Target, serine hydroxymethyltransferase from Bacillales: MFSFIKDPRLGISLPQLDLEWTQYNKETQQEILLKWEKIRGSIPDRIKELEEEINDKQAQLNDEADFERSCELNSEIAGHASVINDLWLWYRMNQHVSSSKIHS

Starting design, a 93-residue minibinder: DDEEDEEDEDDEDRIFRRKMRAAIRNFREISRLAREAQEELEEIEEAEEEGEATEEEEEFKEFIRRYLRILIQILESMLRQIRRLLEERRRRQ

Backbone model:
Amino acid sequence: MFSFIKDPRLGISLPQLDLEWTQYNKETQQEILLKWEKIRGSIPDRIKELEEEINDKQAQLNDEADFERSCELNSEIAGHASVINDLWLWYRMNQHVSSSKIHS
Amino acid sequence: DDEEDEEDEDDEDRIFRRKMRAAIRNFREISRLAREAQEELEEIEEAEEEGEATEEEEEFKEFIRRYLRILIQILESMLRQIRRLLEERRRRQ
């Protein structure tokens, strides 16, 4: 039918649909949307967590004398920035889908 | 398979080049993210000028500005790291 599976990199659950959207009845579509809206509502808090981790790692980087450790910190920071970008894309998904619906 | 006689200097040069390539790749990725965020901000600002911006778009604009500040701080840190790599190589002469 459908499920929500946690993406360990993003730290949120994402929908996994077994059918095309139009094949679900209205009650099931509403259930999926309700569950997604709850997860989507958590995205700003998840982003805030990642921003705080970036800030902590940057503070460590300012005082880090070991070059190898400083390279690791920068790579971790870049990874977190990429996750934040992807979370914003998921947060805005309904706006992009609405634009696609105009084409019919 | 092949073990080649390599001087310690050649190994250090290979390590430096690998580190420099990784640092430049990370810098380019963050620069790309910053360009995309700036473009999104500009789209919202155009909608505001046309009177079409919603409250959700205003909140999203504030998130993008904060994200851009973070990206710029990351880029500055990466430039400092690249300078450290270049200075360390120069000292080994």
């Amino acid at each position: 039918m459908f499920s929500f599976i946690k993406d360990p990199r993003l730290g949120i659950s994402l929908p996994q649909l077994d059918l095309e959207w139009t094949q679900y009845n209205k009650e099931t579509q509403q259930e999926i949307l309700l569950k997604w809206e709850k997860i989507r509502g958590s995205i700003p808090d998840r982003i805030k967590e990642l921003e705080e981790e970036i800030n902590d790692k940057q503070a460590q980087l300012n005082d880090e004398a070991d070059f190898e450790r400083s390279c690791e910190l920068n790579s971790e920071i870049a990874g977190h920035a990429s996750v934040i970008n992807d979370l914003w894309l998921w947060y805005r998904m309904n706006q992009h889908v609405s634009s696609s619906k105009i084409h019919s | 398979d092949d073990e080649e006689d390599e001087e310690d200097e050649d190994d250090e040069d290979r390590i430096f080049r690998r580190k420099m390539r990784a640092a430049i790749r990370n810098f380019r990725e963050i620069s790309r993210l910053a360009r995309e965020a700036q473009e999104e901000l500009e789209e919202i600002e155009e909608a505001e000028e046309e009177g079409e911006a919603t409250e959700e778009e205003e909140e999203f604009k504030e998130f993008i500005r904060r994200y851009l500040r973070i990206l710029i701080q990351i880029l500055e840190s990466m430039l400092r790291q690249i300078r450290r790599l270049l200075e360390e190589r120069r000292r080994r002469q």

The site is a mostly helical face of the target. Phe67 and Glu68 lie at one end, the small side chains of Ala78 and Ala81 occupy the middle near Ile84 and Asn85, and Trp88, Arg40 and Arg92 mark the other end. The binder lays two helices along this face, the first presenting Lys19, Ile30, Leu33 and Glu40, the second a stripe from Glu56 to Leu85. All structures and binding effects described here are computed, not measured. Below, residues belong to the binder unless marked as the target's.

## Mutant 1

With p.Leu33Val + p.Ser77Ala, the modelled interaction is about as strong as in the starting design, which remains the baseline. Leu33 rests against target Ala81 and Asn85; the shorter valine meets target Ala81 and Ser82 and makes a backbone hydrogen bond with target Asn85. Position 77 loses its faint contacts. The binder also shifts, and new polar links elsewhere may offset the packing lost at Phe60, Ile70 and Ile74.

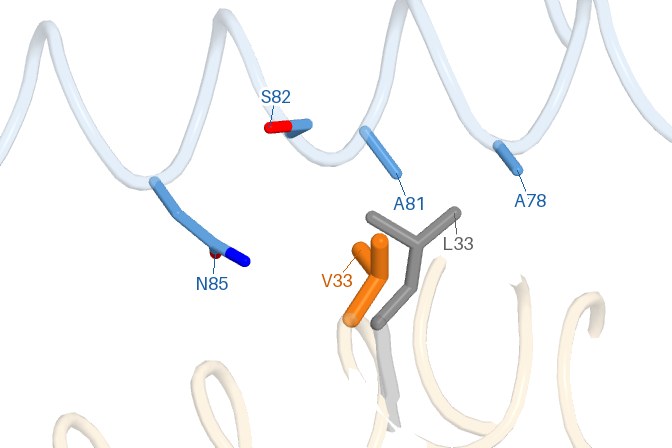
p.Leu33Val near target Ala81, Ser82 and Asn85, with the old binder laid onto the new pose, the old side chain gray, the new one orange and target residues blue. Each close-up shows one of several predicted models, with close polar atoms joined by dashes; a bond that most other predictions lack is treated as absent in the text.

## Mutant 2

The changes p.Phe63Trp + p.Ile74Val + p.Glu88Leu weaken the modelled interaction. Tryptophan reaches beyond target Trp88 to target Ile43, Ile47 and Tyr91, while Val74 keeps target Ile77 but loses target Ile54. Position 88 has no stable partner either way. Leu33 and Tyr67 both lose their hold on target Ala81, so the broader aromatic contact may not repay the losses in the middle.

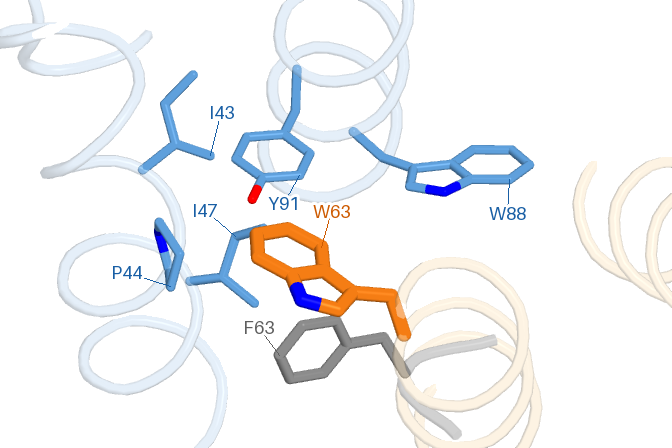
p.Phe63Trp among target Ile43, Ile47, Trp88 and Tyr91.

## Mutant 3

The modelled interaction gets far weaker with p.Leu33Gln + p.Phe60Trp + p.Arg66Gln. In the baseline, Leu33 covers target Ala81 and Asn85, Phe60 lies against target Arg92, and Arg66 pairs with target Glu51. The mutant cannot be placed reliably, so its contacts are unknown. Added polarity at 33, extra bulk at 60 and the missing charge at 66 are all possible causes.

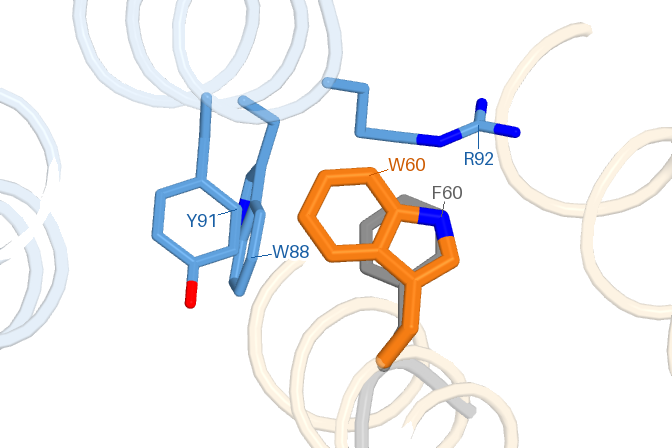
p.Phe60Trp beside target Trp88, Tyr91 and Arg92, with the mutant laid onto the baseline pose.

## Mutant 4

Combining p.Lys19Asp + p.Phe63Ile + p.Ser77Ala makes the modelled interaction much weaker. Asp19 still touches target Phe67 but loses lysine's salt bridge to target Glu68, which it may instead repel. Ile63 retains target Trp88, and Ala77 only grazes target Leu61. The pose moves, removing the central packing of Leu33 and the hydrogen bond from Tyr67 to the target Ala81 backbone.

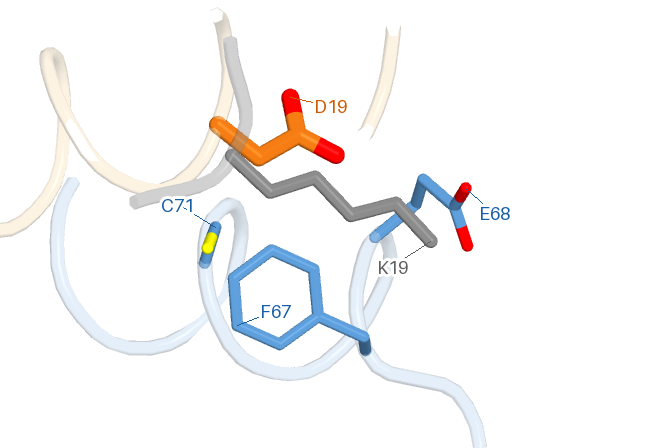
p.Lys19Asp near target Phe67, Glu68 and Cys71, with the old binder laid onto the new pose.

## Mutant 5

On its own, p.Ile64Leu strengthens the modelled interaction and gives a new baseline. Ile64, on the second helix, has no lasting target contact, whereas leucine reaches target Trp88. Moving the branch one carbon farther from the backbone probably fits the indole ring better, and leucine generally suits a helix. Leu33 gains target Ser82, Phe63 gains target Ile84, and Glu57 pairs with target Arg92, although Gln81 loses a hydrogen bond to target Ser70.

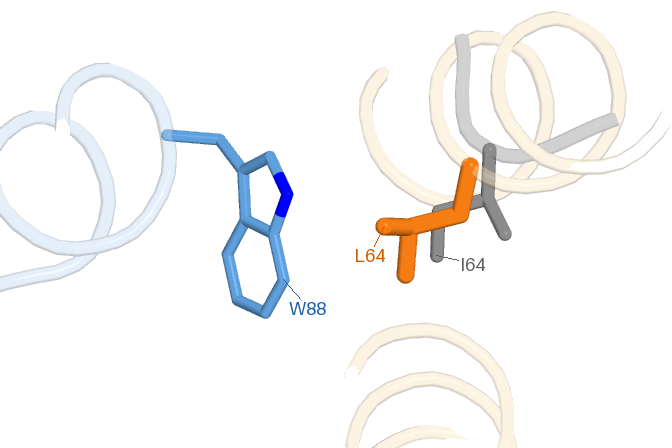
p.Ile64Leu next to target Trp88.

## Mutant 6

A much weaker modelled interaction follows p.Asp13Ile + p.Leu33Val. Position 13 makes no regular contact before or after. Leu33 spans target Ala81, Ser82 and Asn85, but valine merely brushes the alanine, making lost reach the likelier cause. The same valine is tolerated in mutant 1, perhaps because that binder shifts and finds other contacts.

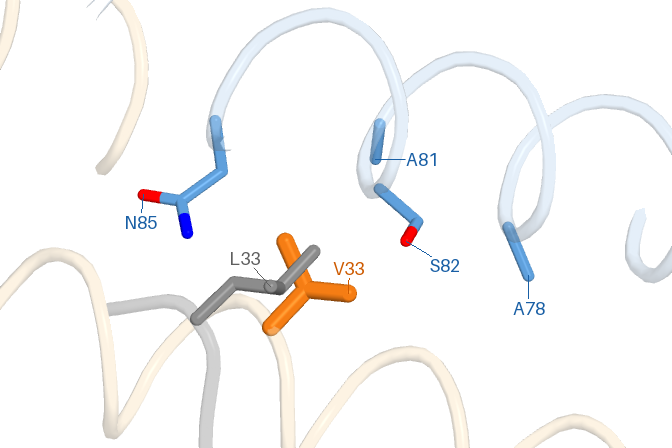
p.Leu33Val facing target Ala78, Ala81, Ser82 and Asn85.

## Mutant 7

Under p.Glu57Lys + p.Arg66Val, the modelled interaction weakens sharply. Glu57 loses its salt bridge to target Arg92, Arg66 loses its bridge to target Glu51, and neither replacement finds a partner. Lysine also brings a positive charge near the target's arginine. Charge matching appears to matter on the second helix, though the cost of each change cannot be separated.

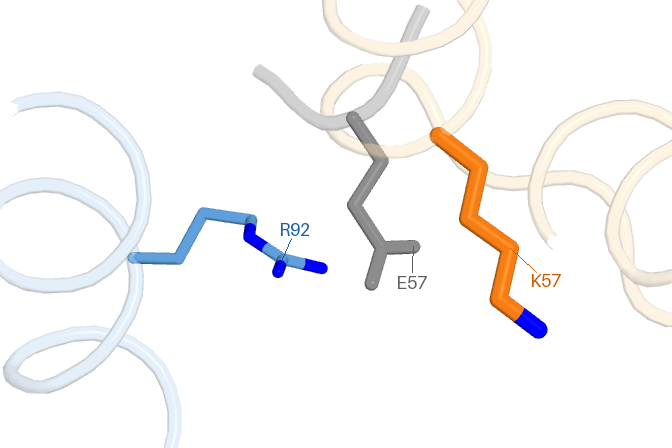
p.Glu57Lys beside target Arg92.

## Mutant 8

The pair p.Glu40Asp + p.Tyr67Met leaves the modelled interaction far weaker. Aspartate keeps the charge but seems too short to reach target Arg92 and Trp88 as Glu40 does. Tyr67 lies against target Ile84, Asn85 and Trp88 and hydrogen-bonds to the target Ala81 backbone; methionine, lacking both ring and hydroxyl, makes only glancing contact. Leu33 loses its packing too, and new contacts farther along the second helix do not compensate.

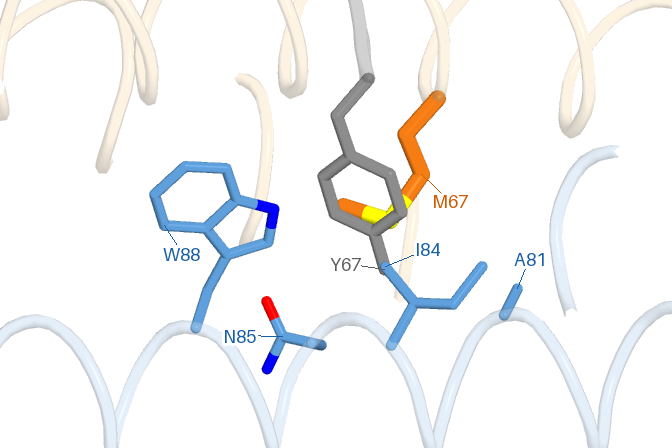
p.Tyr67Met among target Ala81, Ile84, Asn85 and Trp88.

## Mutant 9

The modelled interaction holds level with p.Phe63Trp + p.Leu64Arg, and the baseline stays. Both positions keep touching target Trp88, arginine presumably through its long stem or flat tip. Trp63 trades target Ile47 and Ile84 for target Pro44 and Tyr91. Arg66 and Ile70 gain packing while Glu56 and Glu57 lose their salt bridges, which suggests that those bridges can be offset.

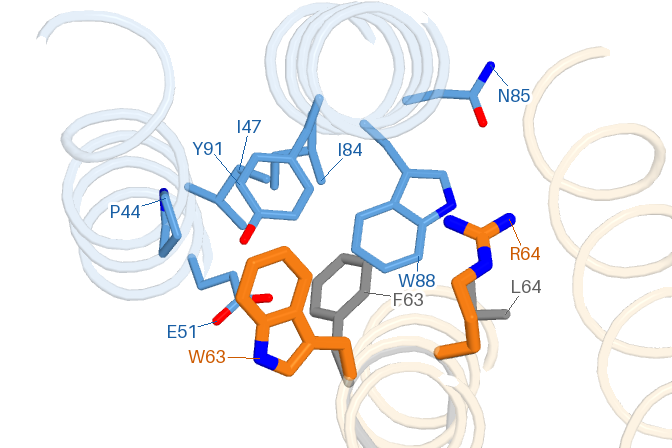
p.Phe63Trp + p.Leu64Arg around target Pro44, Ile47, Ile84, Trp88 and Tyr91.

## Mutant 10

Introducing p.Asn26Asp + p.Gln81Met makes little difference to the modelled interaction, and neither change is kept. Position 26 exchanges a hydrogen bond to target Ser75 for packing against target Ala78. Met81 rests on target Ser70 and Asn74 without glutamine's hydrogen bonds, while Arg84 picks up a bond to that serine. Nonpolar contact may thus substitute for polar contact at 81.

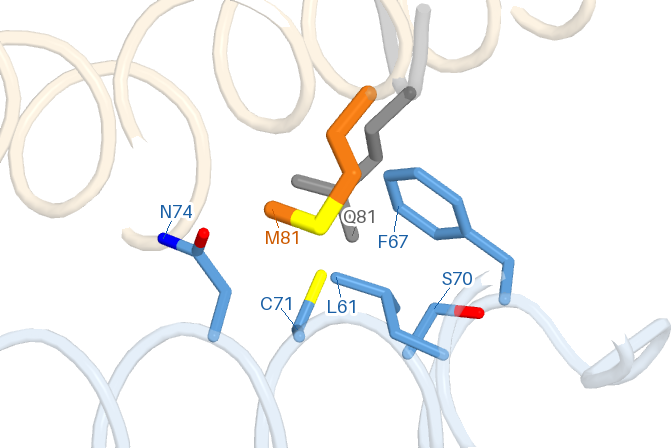
p.Gln81Met near target Phe67, Ser70 and Asn74.

## Mutant 11

The single change p.Leu33Ile greatly weakens the modelled interaction. Where leucine covers target Ala81, Ser82 and Asn85, isoleucine only skims the serine, and the distant salt bridges of Glu56 and Glu57 disappear. The two side chains are the same size and similarly hydrophobic, so shape is the likely issue: branching next to the backbone seems to fit this shallow patch poorly in the baseline pose.

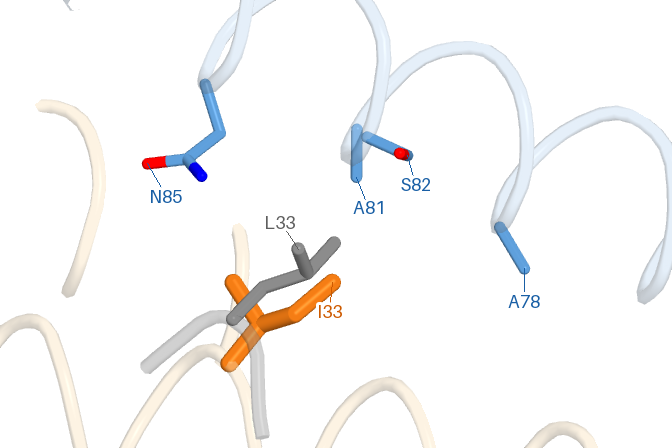
p.Leu33Ile opposite target Ala78, Ala81, Ser82 and Asn85.

## Mutant 12

With p.Lys19Tyr + p.Ala22Gln, the modelled interaction gets stronger, and both changes join Leu64 in the baseline. Lys19 touches only target Phe67 at this stage; tyrosine spreads across target Phe67, Glu68 and Cys71 and hydrogen-bonds to the glutamate. Gln22 bonds to target Ser75, where alanine has no partner. Arg84 gains bonds to target Ser70 and the target Ala65 backbone as Gln81 gives up some contact. Either longer side chain could account for the gain.

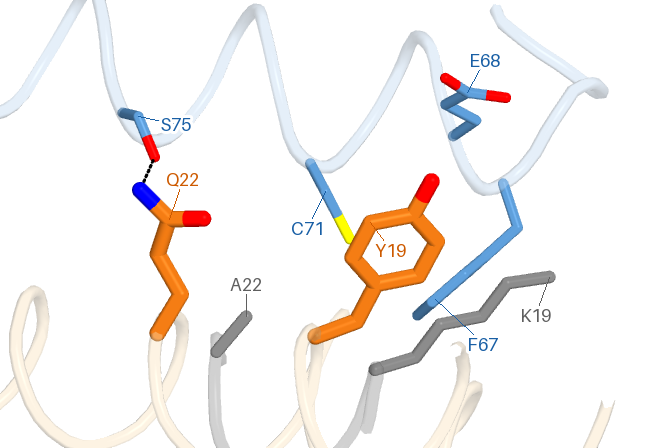
p.Lys19Tyr + p.Ala22Gln along target Phe67, Glu68, Cys71 and Ser75.

## Mutant 13

After p.Glu36Ser + p.Ile70Lys, the modelled interaction is essentially unchanged, so the baseline stands. Position 36 remains marginal, near target Asn85. Ile70 leans on target Glu51, whereas lysine hydrogen-bonds to target Asn55 and Gln58. This polar stretch of the target appears to accept either kind of contact.

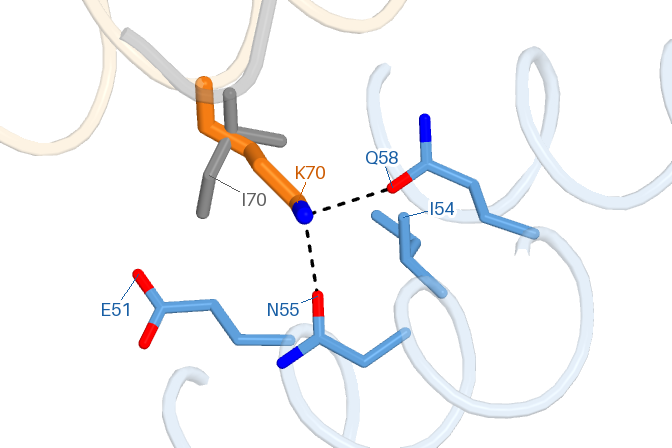
p.Ile70Lys near target Glu51, Asn55 and Gln58.

## Mutant 14

Together, p.Tyr19Lys + p.Leu33Val + p.Glu56Asp weaken the modelled interaction severely. Lysine forms a salt bridge with target Glu68 but gives up tyrosine's broad packing. Val33 retains only target Asn85, and the shorter Asp56 no longer pairs with target Arg40. Both ends and the middle of the interface lose contacts, so no single change can be blamed.

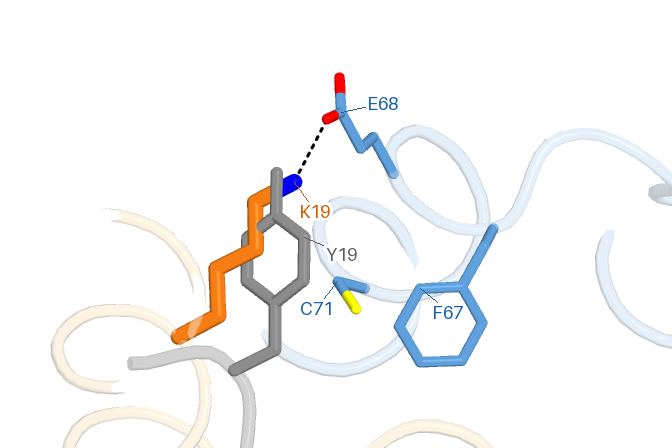
p.Tyr19Lys beside target Phe67, Glu68 and Cys71.

## Mutant 15

The modelled interaction grows stronger with p.Glu29Ile + p.Ser77Ala + p.Gln81Leu, and all three enter the baseline. Leu81 forfeits a hydrogen bond to target Asn74 but lies against target Ser70, Cys71 and Asn74, and Glu88 now meets target Phe67. Ala77 loses serine's bond to target Gln58, while position 29 still just grazes target Ser82. Better nonpolar packing or a steadier helix may outweigh the lost bonds; the contacts alone do not settle it.

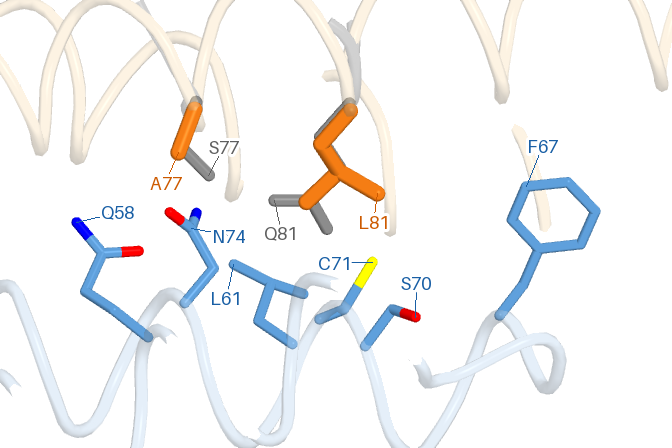
p.Gln81Leu + p.Ser77Ala facing target Gln58, Leu61, Ser70, Cys71 and Asn74.

## Mutant 16

A weaker modelled interaction results from p.Phe16Leu + p.Tyr67Val + p.Ile70Val. Leu16 keeps target Phe67, and Val70 keeps target Glu51 while adding target Ile54. The clearest loss is at 67, where valine touches only target Ile84. It cannot reproduce tyrosine's hydrogen bonds to the backbone of target Ala81 and Asn85 and misses target Trp88, which probably explains the decline.

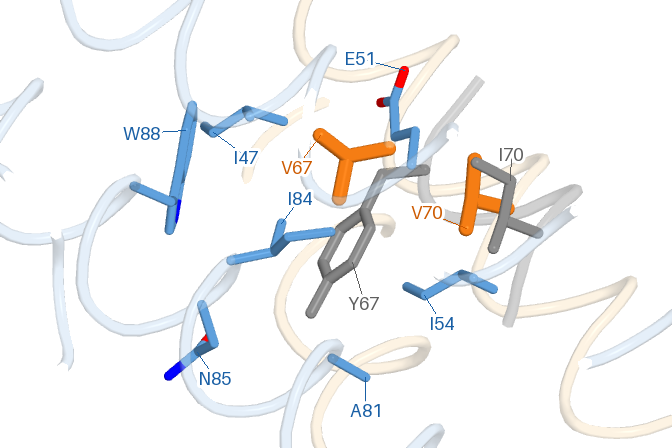
p.Tyr67Val + p.Ile70Val near target Glu51, Ile54, Ala81, Ile84, Asn85 and Trp88.

## Mutant 17

For p.Glu56Gln + p.Tyr67Leu + p.Leu85Arg, the modelled interaction is far weaker. Neutral Gln56 loses the salt bridge to target Arg40. Leu67 makes none of tyrosine's hydrogen bonds and scarcely reaches target Ile84 and Asn85, and both Leu33 and Phe63 shed packing. Arg85 still meets target Phe67, though it brings a charge to that contact. Hydrophobic bulk alone seems insufficient at 67, but the other changes may share the cost.

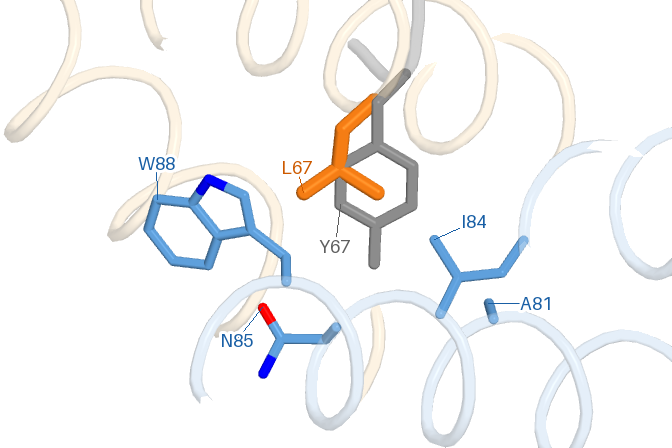
p.Tyr67Leu among target Ala81, Ile84, Asn85 and Trp88.

## Mutant 18

The change p.Phe63Tyr leaves the modelled interaction about where it is and is not carried forward. The ring stays on target Trp88 but exchanges target Ile47 and Ile84 for target Pro44. Leu33, Glu40 and Tyr67 lose some contact without evident cost. Position 63 apparently has room for a hydroxyl but gains nothing from it.

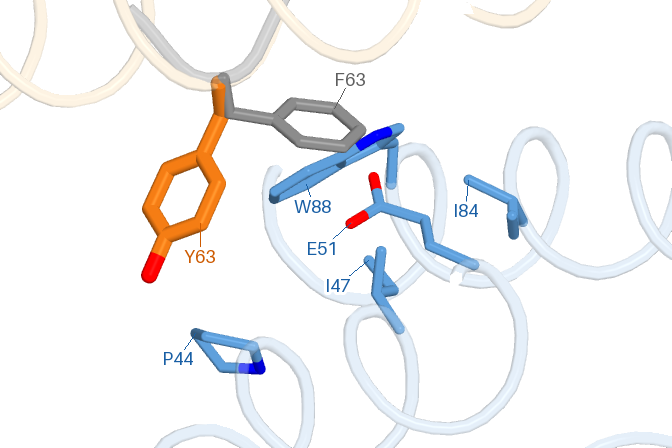
p.Phe63Tyr near target Pro44, Ile47, Ile84 and Trp88.

## The resulting design

The best design overall is mutant 15: DDEEDEEDEDDEDRIFRRYMRQAIRNFRIISRLAREAQEELEEIEEAEEEGEATEEEEEFKEFLRRYLRILIQILEAMLRLIRRLLEERRRRQ

It carries p.Lys19Tyr + p.Ala22Gln + p.Glu29Ile + p.Ile64Leu + p.Ser77Ala + p.Gln81Leu. Its modelled interaction is far stronger than that of the starting design, and its interface is predicted with confidence.

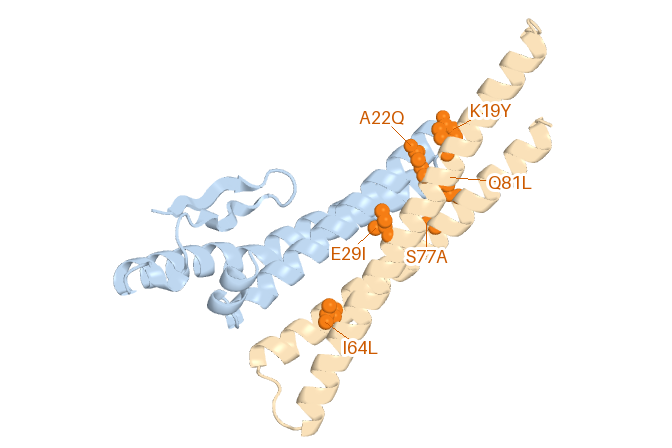
The whole final complex, with the target pale blue, the binder pale orange and side chains that differ from the start as orange spheres.

## What this target wants

In the middle of the site, the predictions favor Leu33 over target Ala81, Ser82 and Asn85, and Tyr67 for both ring packing and hydrogen bonds to the target backbone. They disfavor isoleucine at 33, and valine there is tolerated only in a mutant whose pose shifts. Every mutant with methionine, valine or leucine at 67 is predicted to be weaker, though each carries other changes.

Around target Trp88, they favor an aromatic ring at 63 and leucine over isoleucine at 64, although Leu64's direct contact is not evident in the final model. Glu40 and Glu57 pair with target Arg92, Glu56 with target Arg40, and Arg66 with target Glu51. Shortening, neutralizing or reversing these charged side chains, tested only in combinations, consistently accompanies weaker predicted binding.

Toward target Phe67, the predictions favor broad packing from Tyr19 and Leu81, supported by Phe16 and Leu85, and argue against an acid at 19. Tyr19 is best kept with Gln22, and Leu81 with Ile29 and Ala77, since their predicted gains come as sets. Positions 26, 36 and 70 appear more forgiving.